# Swapping residues in a nanobody against a HicB antitoxin

The target is a type II toxin-antitoxin system HicB family antitoxin from Rosenbergiella collisarenosi.

Target sequence: MKYALKIEFDPNTDSYLATCRDLPLMASVGCTLADCILEASYGLQAAIELEKEQGRPEPIPSKAFDNEYLVAPASNGSF

Starting nanobody, numbered sequentially along the chain: QVQLVESGGGLVQPGGRLRLSCAASGFTFHVTINQWYRQSPGTERELVAAINIFGQWKDYGDSVKGRFTISRDNAKTTVYLEMNSLKPEDTATYYCSAKYRYVAYWGRGTQVTVSS

In silico complex, binder last:
């Protein structure tokens, strides 16, 4: 399942910042757009695990706006 | 080498307050989520608070809402837990953690004891 991410370049830090409307606790940073998307995939998974720890269901992804990126949570075995 | 160091624990009377600090060092990457957990003997570790990298989104365990506040100072690479109106039930070892990708990093913990 893919989540819609806003990814913006911050010239003050020379890096890309990713946030997710469906998982507002998730915020990820990468030096390139590709690195940021990779970091955001792990960030989505970490935020989902926190929701589960608190007894909340995995959020249903919102439809992406035209300027958003669709990113799937990293599918690995553990946290 | 990556390290998280908690400080600020101690003995305090009921109704008292403490401020815990978690200083991060050796990180060459931005973590996604910082958290405080606590554990008492014979219990499972429980989430106390969580904060995102920007500090604008926070989450708290039900038992501490309204009494504890998580915050961060990215310039000092430090995460804080302000604990007010402390109760004997808050007695625990408090651990900070940082998540990067599929890995969680943990500090050694700091003891908080609330007793008259």
């Amino acid at each position: 399942m893919k989540y819609a991410l806003k990814i913006e370049f911050d010239p003050n830090t020379d890096s890309y910042l990713a946030t997710c409307r469906d998982l507002p606790l998730m915020a990820s940073v990468g030096c390139t757009l590709a690195d940021c998307i990779l970091e955001a995939s792990y960030g989505l998974q970490a935020a989902i695990e926190l929701e589960k720890e608190q007894g909340r269901p995995e959020p249903i992804p919102s439809k992406a706006f035209d300027n958003e990126y669709l990113v799937a949570p990293a599918s690995n075995g553990s946290f | 080498q990556v390290q998280l160091v908690e400080s600020g624990g101690g003995l305090v009377q009921p109704g008292g307050r403490l401020r815990l600090s978690c200083a991060a060092s050796g990180f060459t990457f931005h973590v996604t989520i910082n958290q405080w957990y606590r554990q008492s003997p014979g219990t499972e570790r429980e989430l106390v608070a969580a904060i995102n990298i920007f500090g604008q989104w926070k989450d708290y365990g039900d038992s501490v809402k309204g009494r504890f506040t998580i915050s961060r100072d990215n310039a000092k690479t430090t995460v804080y837990l302000e604990m007010n109106s402390l109760k004997p039930e808050d007695t625990a070892t408090y651990y900070c953690s940082a998540k990067y990708r599929y890995v969680a990093y943990w500090g050694r913990g700091t003891q908080v004891t609330v007793s008259s």

All structures and outcomes here come from computational predictions of the interface, not from measurements.

## Trp57Tyr and Tyr100Arg

The first mutant changes tryptophan 57 to tyrosine and tyrosine 100 to arginine, and its predicted binding is stronger than the starting design's. In CDR2, the smaller ring keeps tryptophan's packing against the target's Pro24 and Leu25. In CDR3, Arg100 turns a hydrogen bond with the target's Glu39 into a salt bridge, a plausible source of the gain. Elsewhere, the binder's Gln35, Tyr60 and Tyr102 pick up contacts. Both swaps carry forward.

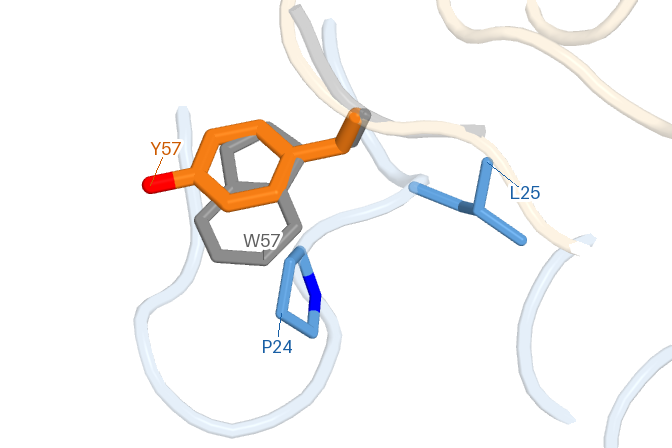
Tryptophan 57 to tyrosine beside the target's Pro24 and Leu25, with the old side chain gray, the new one orange and target residues blue. In every panel, a dashed line is a polar contact in that particular model; only those that persist from model to model count as bonds in the text.

## Phe29Ser, Asn52Tyr, Lys99Asn and Arg101Leu

Set against the best design so far, a mutant with phenylalanine 29 to serine, asparagine 52 to tyrosine, lysine 99 to asparagine and arginine 101 to leucine is predicted to bind far worse. No reliable pose emerges, so only the old contacts offer clues. Phe29 packed on the target's Val29, and Asn52 hydrogen-bonded to its Pro24 backbone. Lys99 and Arg101 formed salt bridges with the target's Glu49 and Glu39, which neutral side chains cannot replace.

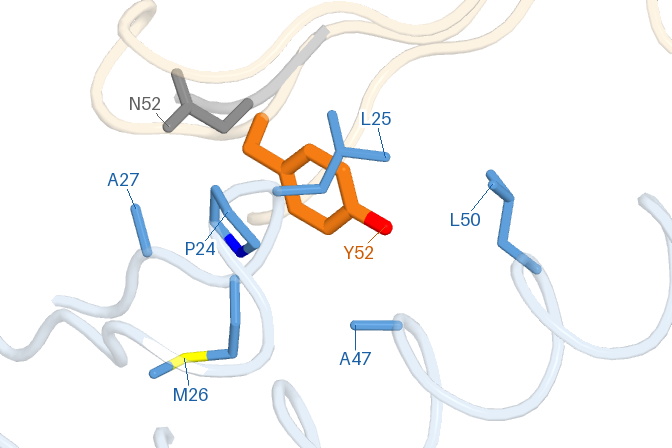
Asparagine 52 to tyrosine, laid onto the earlier pose near the target's Pro24, Leu25 and Ala27.

## His30Asn, Thr32Met, Asp59Lys and Lys99Gly

With histidine 30 to asparagine, threonine 32 to methionine, aspartate 59 to lysine and lysine 99 to glycine, binding is expected to fall sharply. The complex cannot be placed with confidence. His30 and Thr32 lay against the target's Glu39 and Gly43, and Lys99 paired with its Glu49. Asp59 formed a salt bridge with the target's Arg56, so reversing that charge may turn attraction into repulsion.

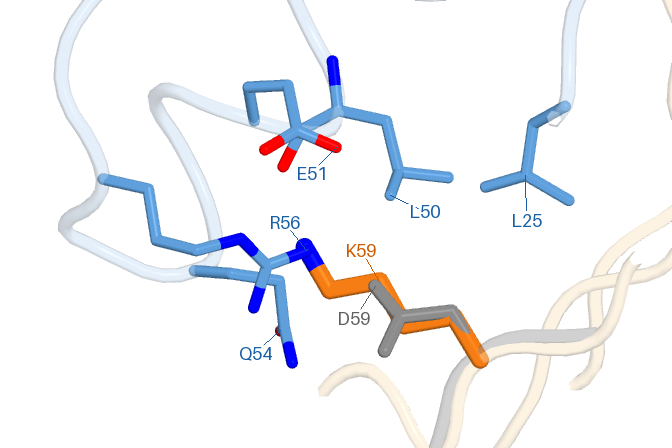
Aspartate 59 to lysine, laid onto the earlier pose near the target's Glu51, Gln54 and Arg56.

## Ile33Met, Ala50Arg, Tyr57Phe and Tyr102Arg

Introducing isoleucine 33 to methionine, alanine 50 to arginine, tyrosine 57 to phenylalanine and tyrosine 102 to arginine greatly lowers predicted affinity, leaving no dependable pose. Ile33 sat on the target's Ala46 and Ala47, and Tyr102 on its Tyr42. The binder's Ala50 just grazed the target's Leu25 and Leu50. A long, charged arginine may fit poorly beside those leucines, though any of the swaps could contribute.

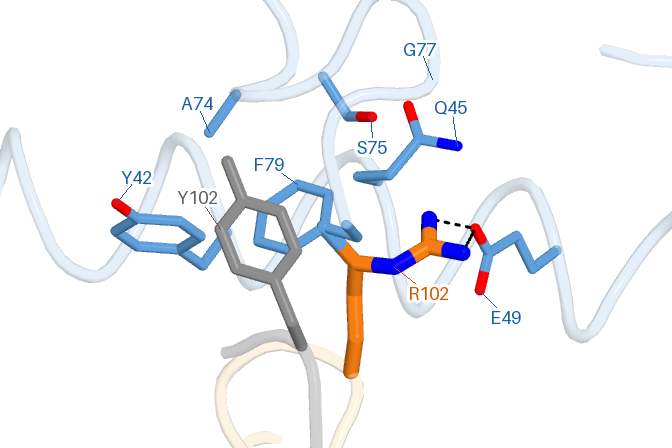
Tyrosine 102 to arginine, with the target's Tyr42, Ser75 and Phe79.

## Thr32Asn, Tyr57Leu, Asp59Asn and Arg100Gly

Carrying threonine 32 to asparagine, tyrosine 57 to leucine, aspartate 59 to asparagine and arginine 100 to glycine, the binder is severely impaired in modelled binding. Its position on the target becomes uncertain. The swaps remove the ring over the target's Pro24 and Leu25, along with the charges facing its Arg56 and Glu39. Losing both salt bridges together is a plausible cause.

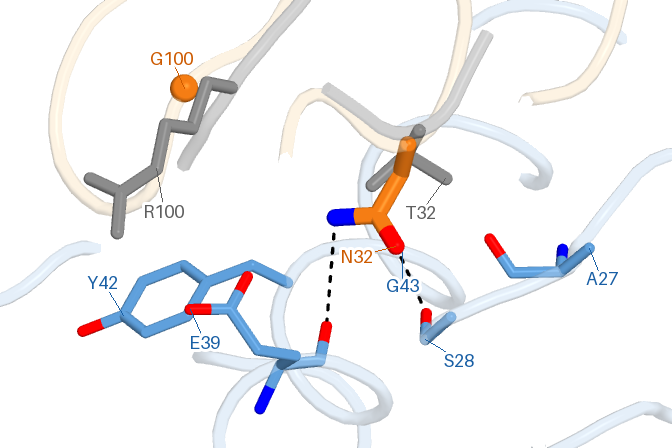
Threonine 32 to asparagine and arginine 100 to glycine, with the target's Glu39, Tyr42 and Gly43.

## Phe54Ile and Arg101His

For phenylalanine 54 to isoleucine with arginine 101 to histidine, predicted binding is about on par with the best design so far. Ile54 keeps the contact with the target's Leu17 but loses its Ala27. His101 still packs on the target's Tyr42 and holds Glu39 through a hydrogen bond instead of a salt bridge. These partial substitutes seem adequate, but neither is kept.

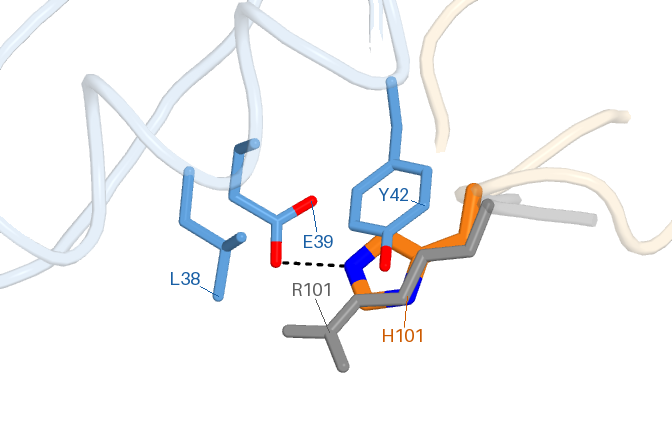
Arginine 101 to histidine, with the target's Leu38, Glu39 and Tyr42.

## Ala104Gln

The alanine 104 to glutamine mutant comes out ahead of the best design so far in computed binding. Neither side chain at this CDR3 position touches the target consistently, so direct contacts don't explain the gain. Elsewhere, Lys99 gains packing on the target's Ala46, while the binder's Gln35 and Tyr102 lose contacts, hinting at an indirect adjustment of the loop. Gln104 carries forward.

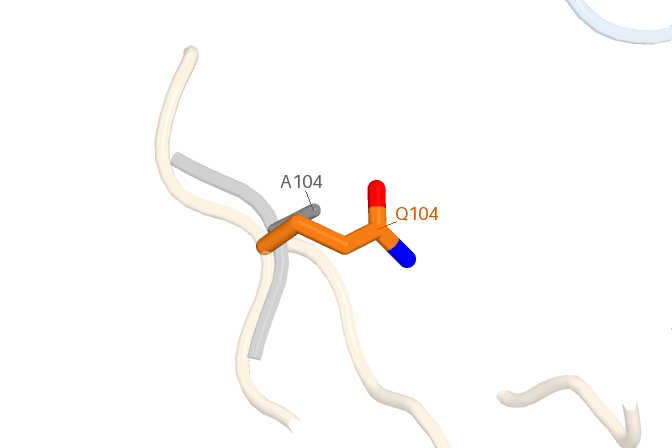
Alanine 104 to glutamine, with no target residue close enough to draw.

## Ile33Pro and Tyr102Asn

With isoleucine 33 to proline and tyrosine 102 to asparagine, binding is expected to decrease. In CDR1, Ile33 packed on the target's Leu25, Ala46 and Leu50, whereas proline makes no lasting contact. The binder's Thr32 and Lys99 also lose packing. Since Asn102 still rests on the target's Tyr42, the proline, with its restricted backbone, is the likelier cause.

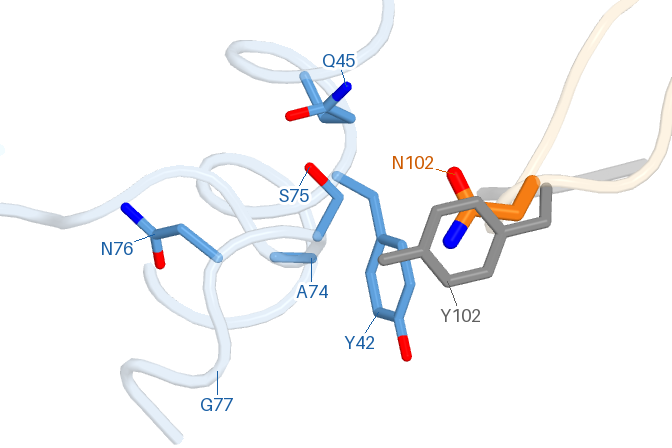
Tyrosine 102 to asparagine, with the target's Tyr42, Gln45 and Ser75.

## Ile53Val, Tyr57Asp, Asp59Tyr and Arg101Ile

Introducing isoleucine 53 to valine, tyrosine 57 to aspartate, aspartate 59 to tyrosine and arginine 101 to isoleucine cuts predicted affinity steeply. No convincing pose remains. Ile53 packed on the target's Ala27, and Tyr57 on its nonpolar Pro24, a poor partner for aspartate. The salt bridges from Asp59 and Arg101 to the target's Arg56 and Glu39 go too, so several losses may add up.

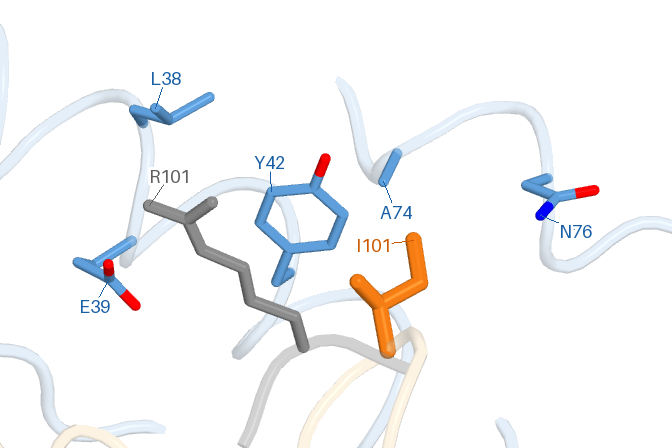
Arginine 101 to isoleucine, laid onto the earlier pose near the target's Leu38, Glu39 and Tyr42.

## His30Ser, Phe54Leu, Lys99Ile and Tyr102Asn

Carrying histidine 30 to serine, phenylalanine 54 to leucine, lysine 99 to isoleucine and tyrosine 102 to asparagine, the binder is essentially unchanged in predicted binding. Ser30 and Asn102 only brush the target's Val29 and Tyr42, where their predecessors packed. Leu54 keeps the target's Leu17 and Ala27 but loses Thr19 and Val29. Ile99 stays on the target's Ala46 without the salt bridge to Glu49, suggesting that this bridge is dispensable. The mutant is not kept.

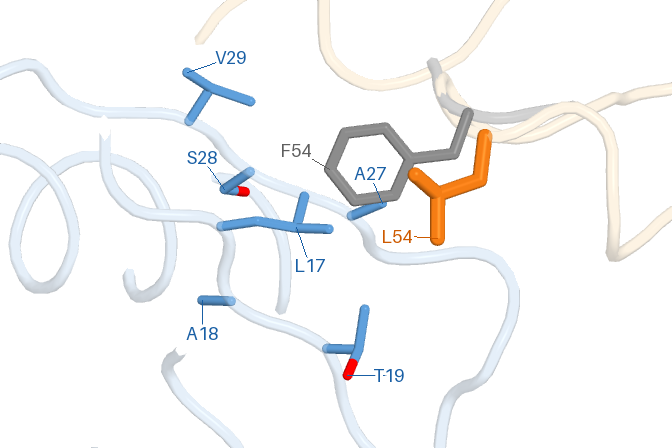
Phenylalanine 54 to leucine, with the target's Leu17, Thr19, Ala27 and Val29.

## Ile53Val, Lys99His, Arg101Tyr and Tyr102Phe

For isoleucine 53 to valine, lysine 99 to histidine, arginine 101 to tyrosine and tyrosine 102 to phenylalanine, predicted binding is weaker than that of the best design so far. Val53, His99 and Phe102 keep their packing on the target's Ala27, Ala46 and Tyr42, respectively. Tyr101 even adds contact with the target's Leu38 and a hydrogen bond to its Asp35. However, the salt bridges to the target's Glu39 and Glu49 from positions 101 and 99 disappear, and shedding both charges may outweigh the new contacts.

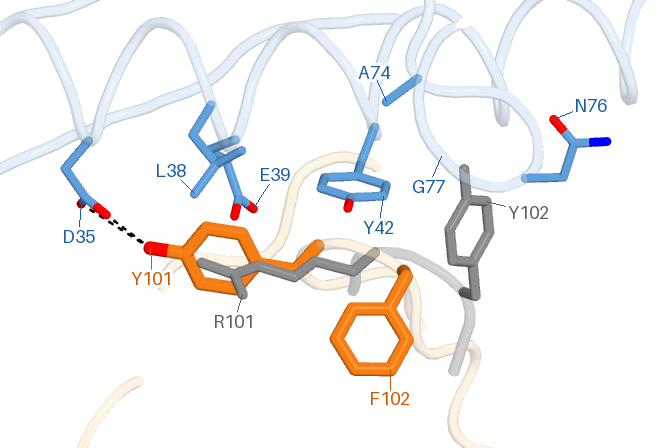
Arginine 101 to tyrosine and tyrosine 102 to phenylalanine, with the target's Asp35, Leu38, Glu39 and Tyr42.

## Asn52Gly and Asp59Gly

Set against the best design so far, the mutant with asparagine 52 to glycine and aspartate 59 to glycine is far inferior in computed binding, and its pose is unresolved. Asn52 hydrogen-bonded to the target's Pro24 backbone and packed on its Leu25 and Ala27, while Asp59 paired with its Arg56. Glycines remove both side chains and may loosen CDR2. At least one of these positions appears important.

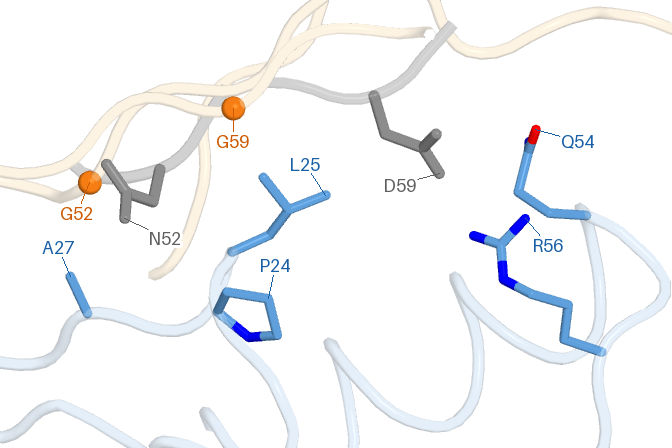
Asparagine 52 to glycine and aspartate 59 to glycine, with the target's Pro24, Leu25, Ala27 and Arg56.

## Ile33Gly, Asn52Phe, Asp59Gly and Tyr102Phe

With isoleucine 33 to glycine, asparagine 52 to phenylalanine, aspartate 59 to glycine and tyrosine 102 to phenylalanine, binding is expected to drop drastically. There is no trustworthy pose to inspect. Phe102 preserves a ring that could meet the target's Tyr42, but Gly33 strips away the side chain that lay on its Leu25, Ala46 and Leu50. Positions 52 and 59 again change together, so their roles cannot be separated.

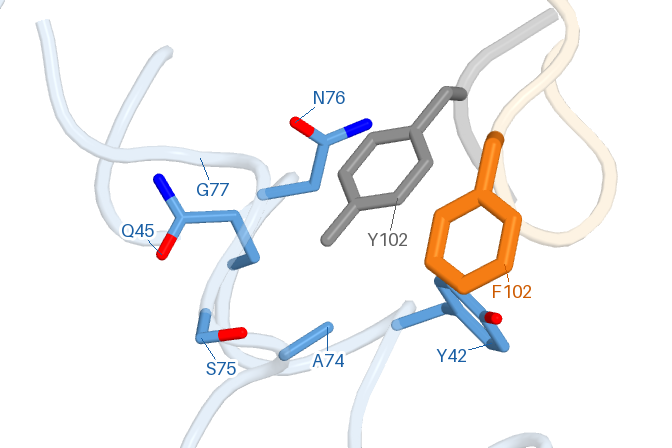
Tyrosine 102 to phenylalanine, laid onto the earlier pose near the target's Tyr42, Gln45 and Ser75.

## Val31Lys and Lys99Ile

Introducing valine 31 to lysine and lysine 99 to isoleucine raises predicted affinity. Val31 had no consistent contact, whereas the longer lysine reaches the target's Val29. Ile99 gives up the salt bridge to the target's Glu49 but packs on both Ala46 and Leu50, a nonpolar helix surface that suits it. Elsewhere, the binder's Gln35 and Ile53 gain packing, while His30, Thr32 and Ile33 lose some. Both swaps carry forward and share the credit.

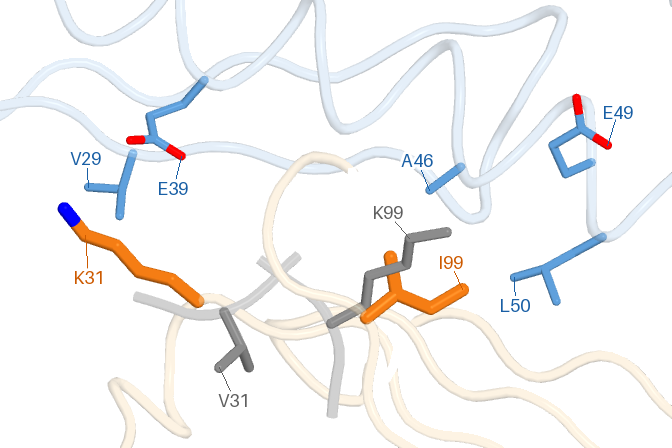
Lysine 99 to isoleucine and valine 31 to lysine, with the target's Val29, Ala46, Glu49 and Leu50.

## Thr32Ser, Gln56Thr, Tyr102Asn and Val103Thr

Carrying threonine 32 to serine, glutamine 56 to threonine, tyrosine 102 to asparagine and valine 103 to threonine, the binder is improved in modelled binding. Position 32 remains without steady contact, and Thr56 loses glutamine's faint touch on the target's Pro24. Asn102 keeps the packing on the target's Tyr42, and Thr103 newly grazes its Phe79. The binder's Asn52 loses its hydrogen bond. These contacts don't account for the gain, but all four swaps carry forward.

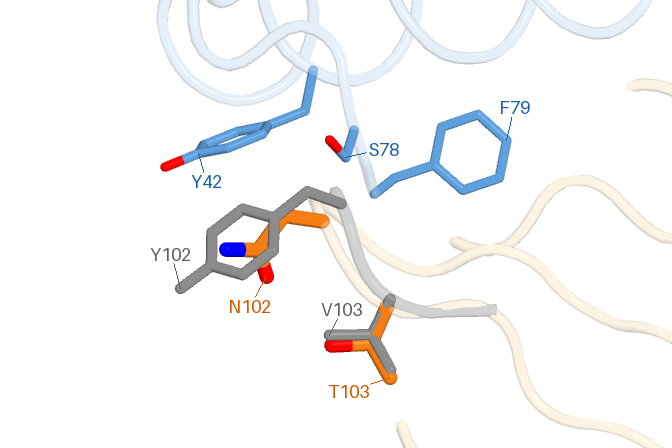
Tyrosine 102 to asparagine and valine 103 to threonine, with the target's Tyr42, Ser78 and Phe79.

## Ile33Glu and Arg101His

For isoleucine 33 to glutamate with arginine 101 to histidine, predicted binding is weaker than that of the best design so far. Ile33 lightly touched a nonpolar patch including the target's Leu25, Ala46 and Leu50, while Glu33 only skims its Gly43 and Ala46. His101 again trades the salt bridge with the target's Glu39 for a hydrogen bond. That swap appeared in an earlier mutant that held level, so placing a charge at position 33 is the likelier problem.

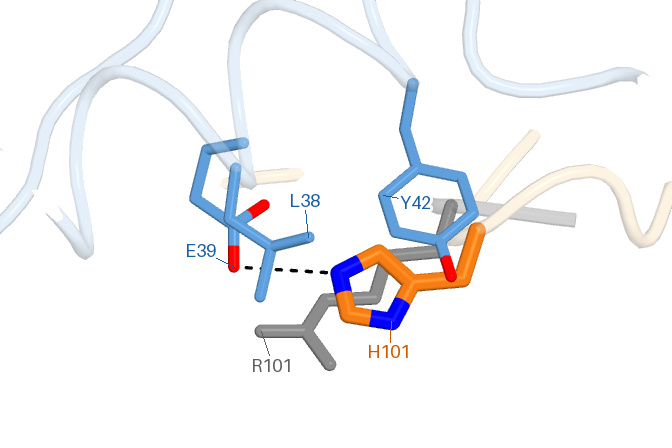
Arginine 101 to histidine, with the target's Leu38, Glu39 and Tyr42.

## What this target wants from a binder

The best design overall carries Lys31, Ser32, Thr56, Tyr57, Ile99, Arg100, Asn102, Thr103 and Gln104. It has a confidently modelled interface and is predicted to bind far better than the starting design.

Final sequence: QVQLVESGGGLVQPGGRLRLSCAASGFTFHKSINQWYRQSPGTERELVAAINIFGTYKDYGDSVKGRFTISRDNAKTTVYLEMNSLKPEDTATYYCSAIRRNTQYWGRGTQVTVSS

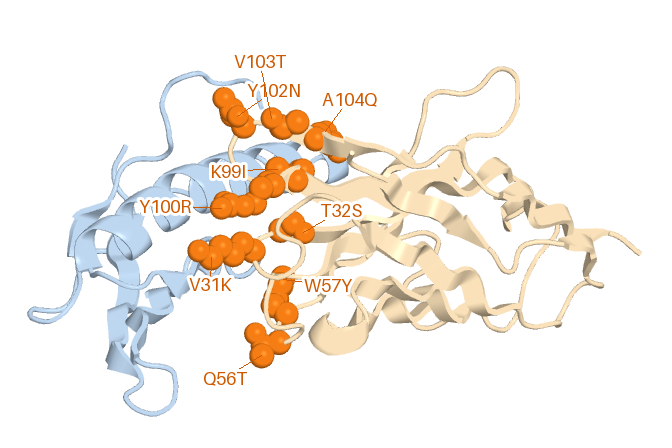
The final complex, with the target pale blue, the binder pale orange and side chains that differ from the start as orange spheres.

The predictions favor complementary charges at two sites. The binder's Arg100 and Arg101 pair with the target's Glu39, although histidine at 101 can be tolerated. The binder's Asp59 pairs with the target's Arg56, despite sitting near its Glu51.

They also favor broad nonpolar packing. In CDR2, Tyr57 covers the target's Pro24 and Leu25, Ile53 meets its Ala27, and Phe54 its Leu17, where isoleucine or leucine also seems acceptable. In CDR3, Ile99 lies on the target's Ala46, Leu50 and Phe79, while position 102 needs no ring to meet Tyr42. Lys31 and Gln104 add packing on the target's Val29 and Phe79. The framework's Tyr37 and Leu47, never varied, hold the helix around the target's Glu53.

The predictions argue against replacing Asn52 or Asp59, putting arginine at position 50, or exchanging Ile33, especially for proline, glycine or glutamate. Each of these came with other swaps, so the individual warnings remain inferences.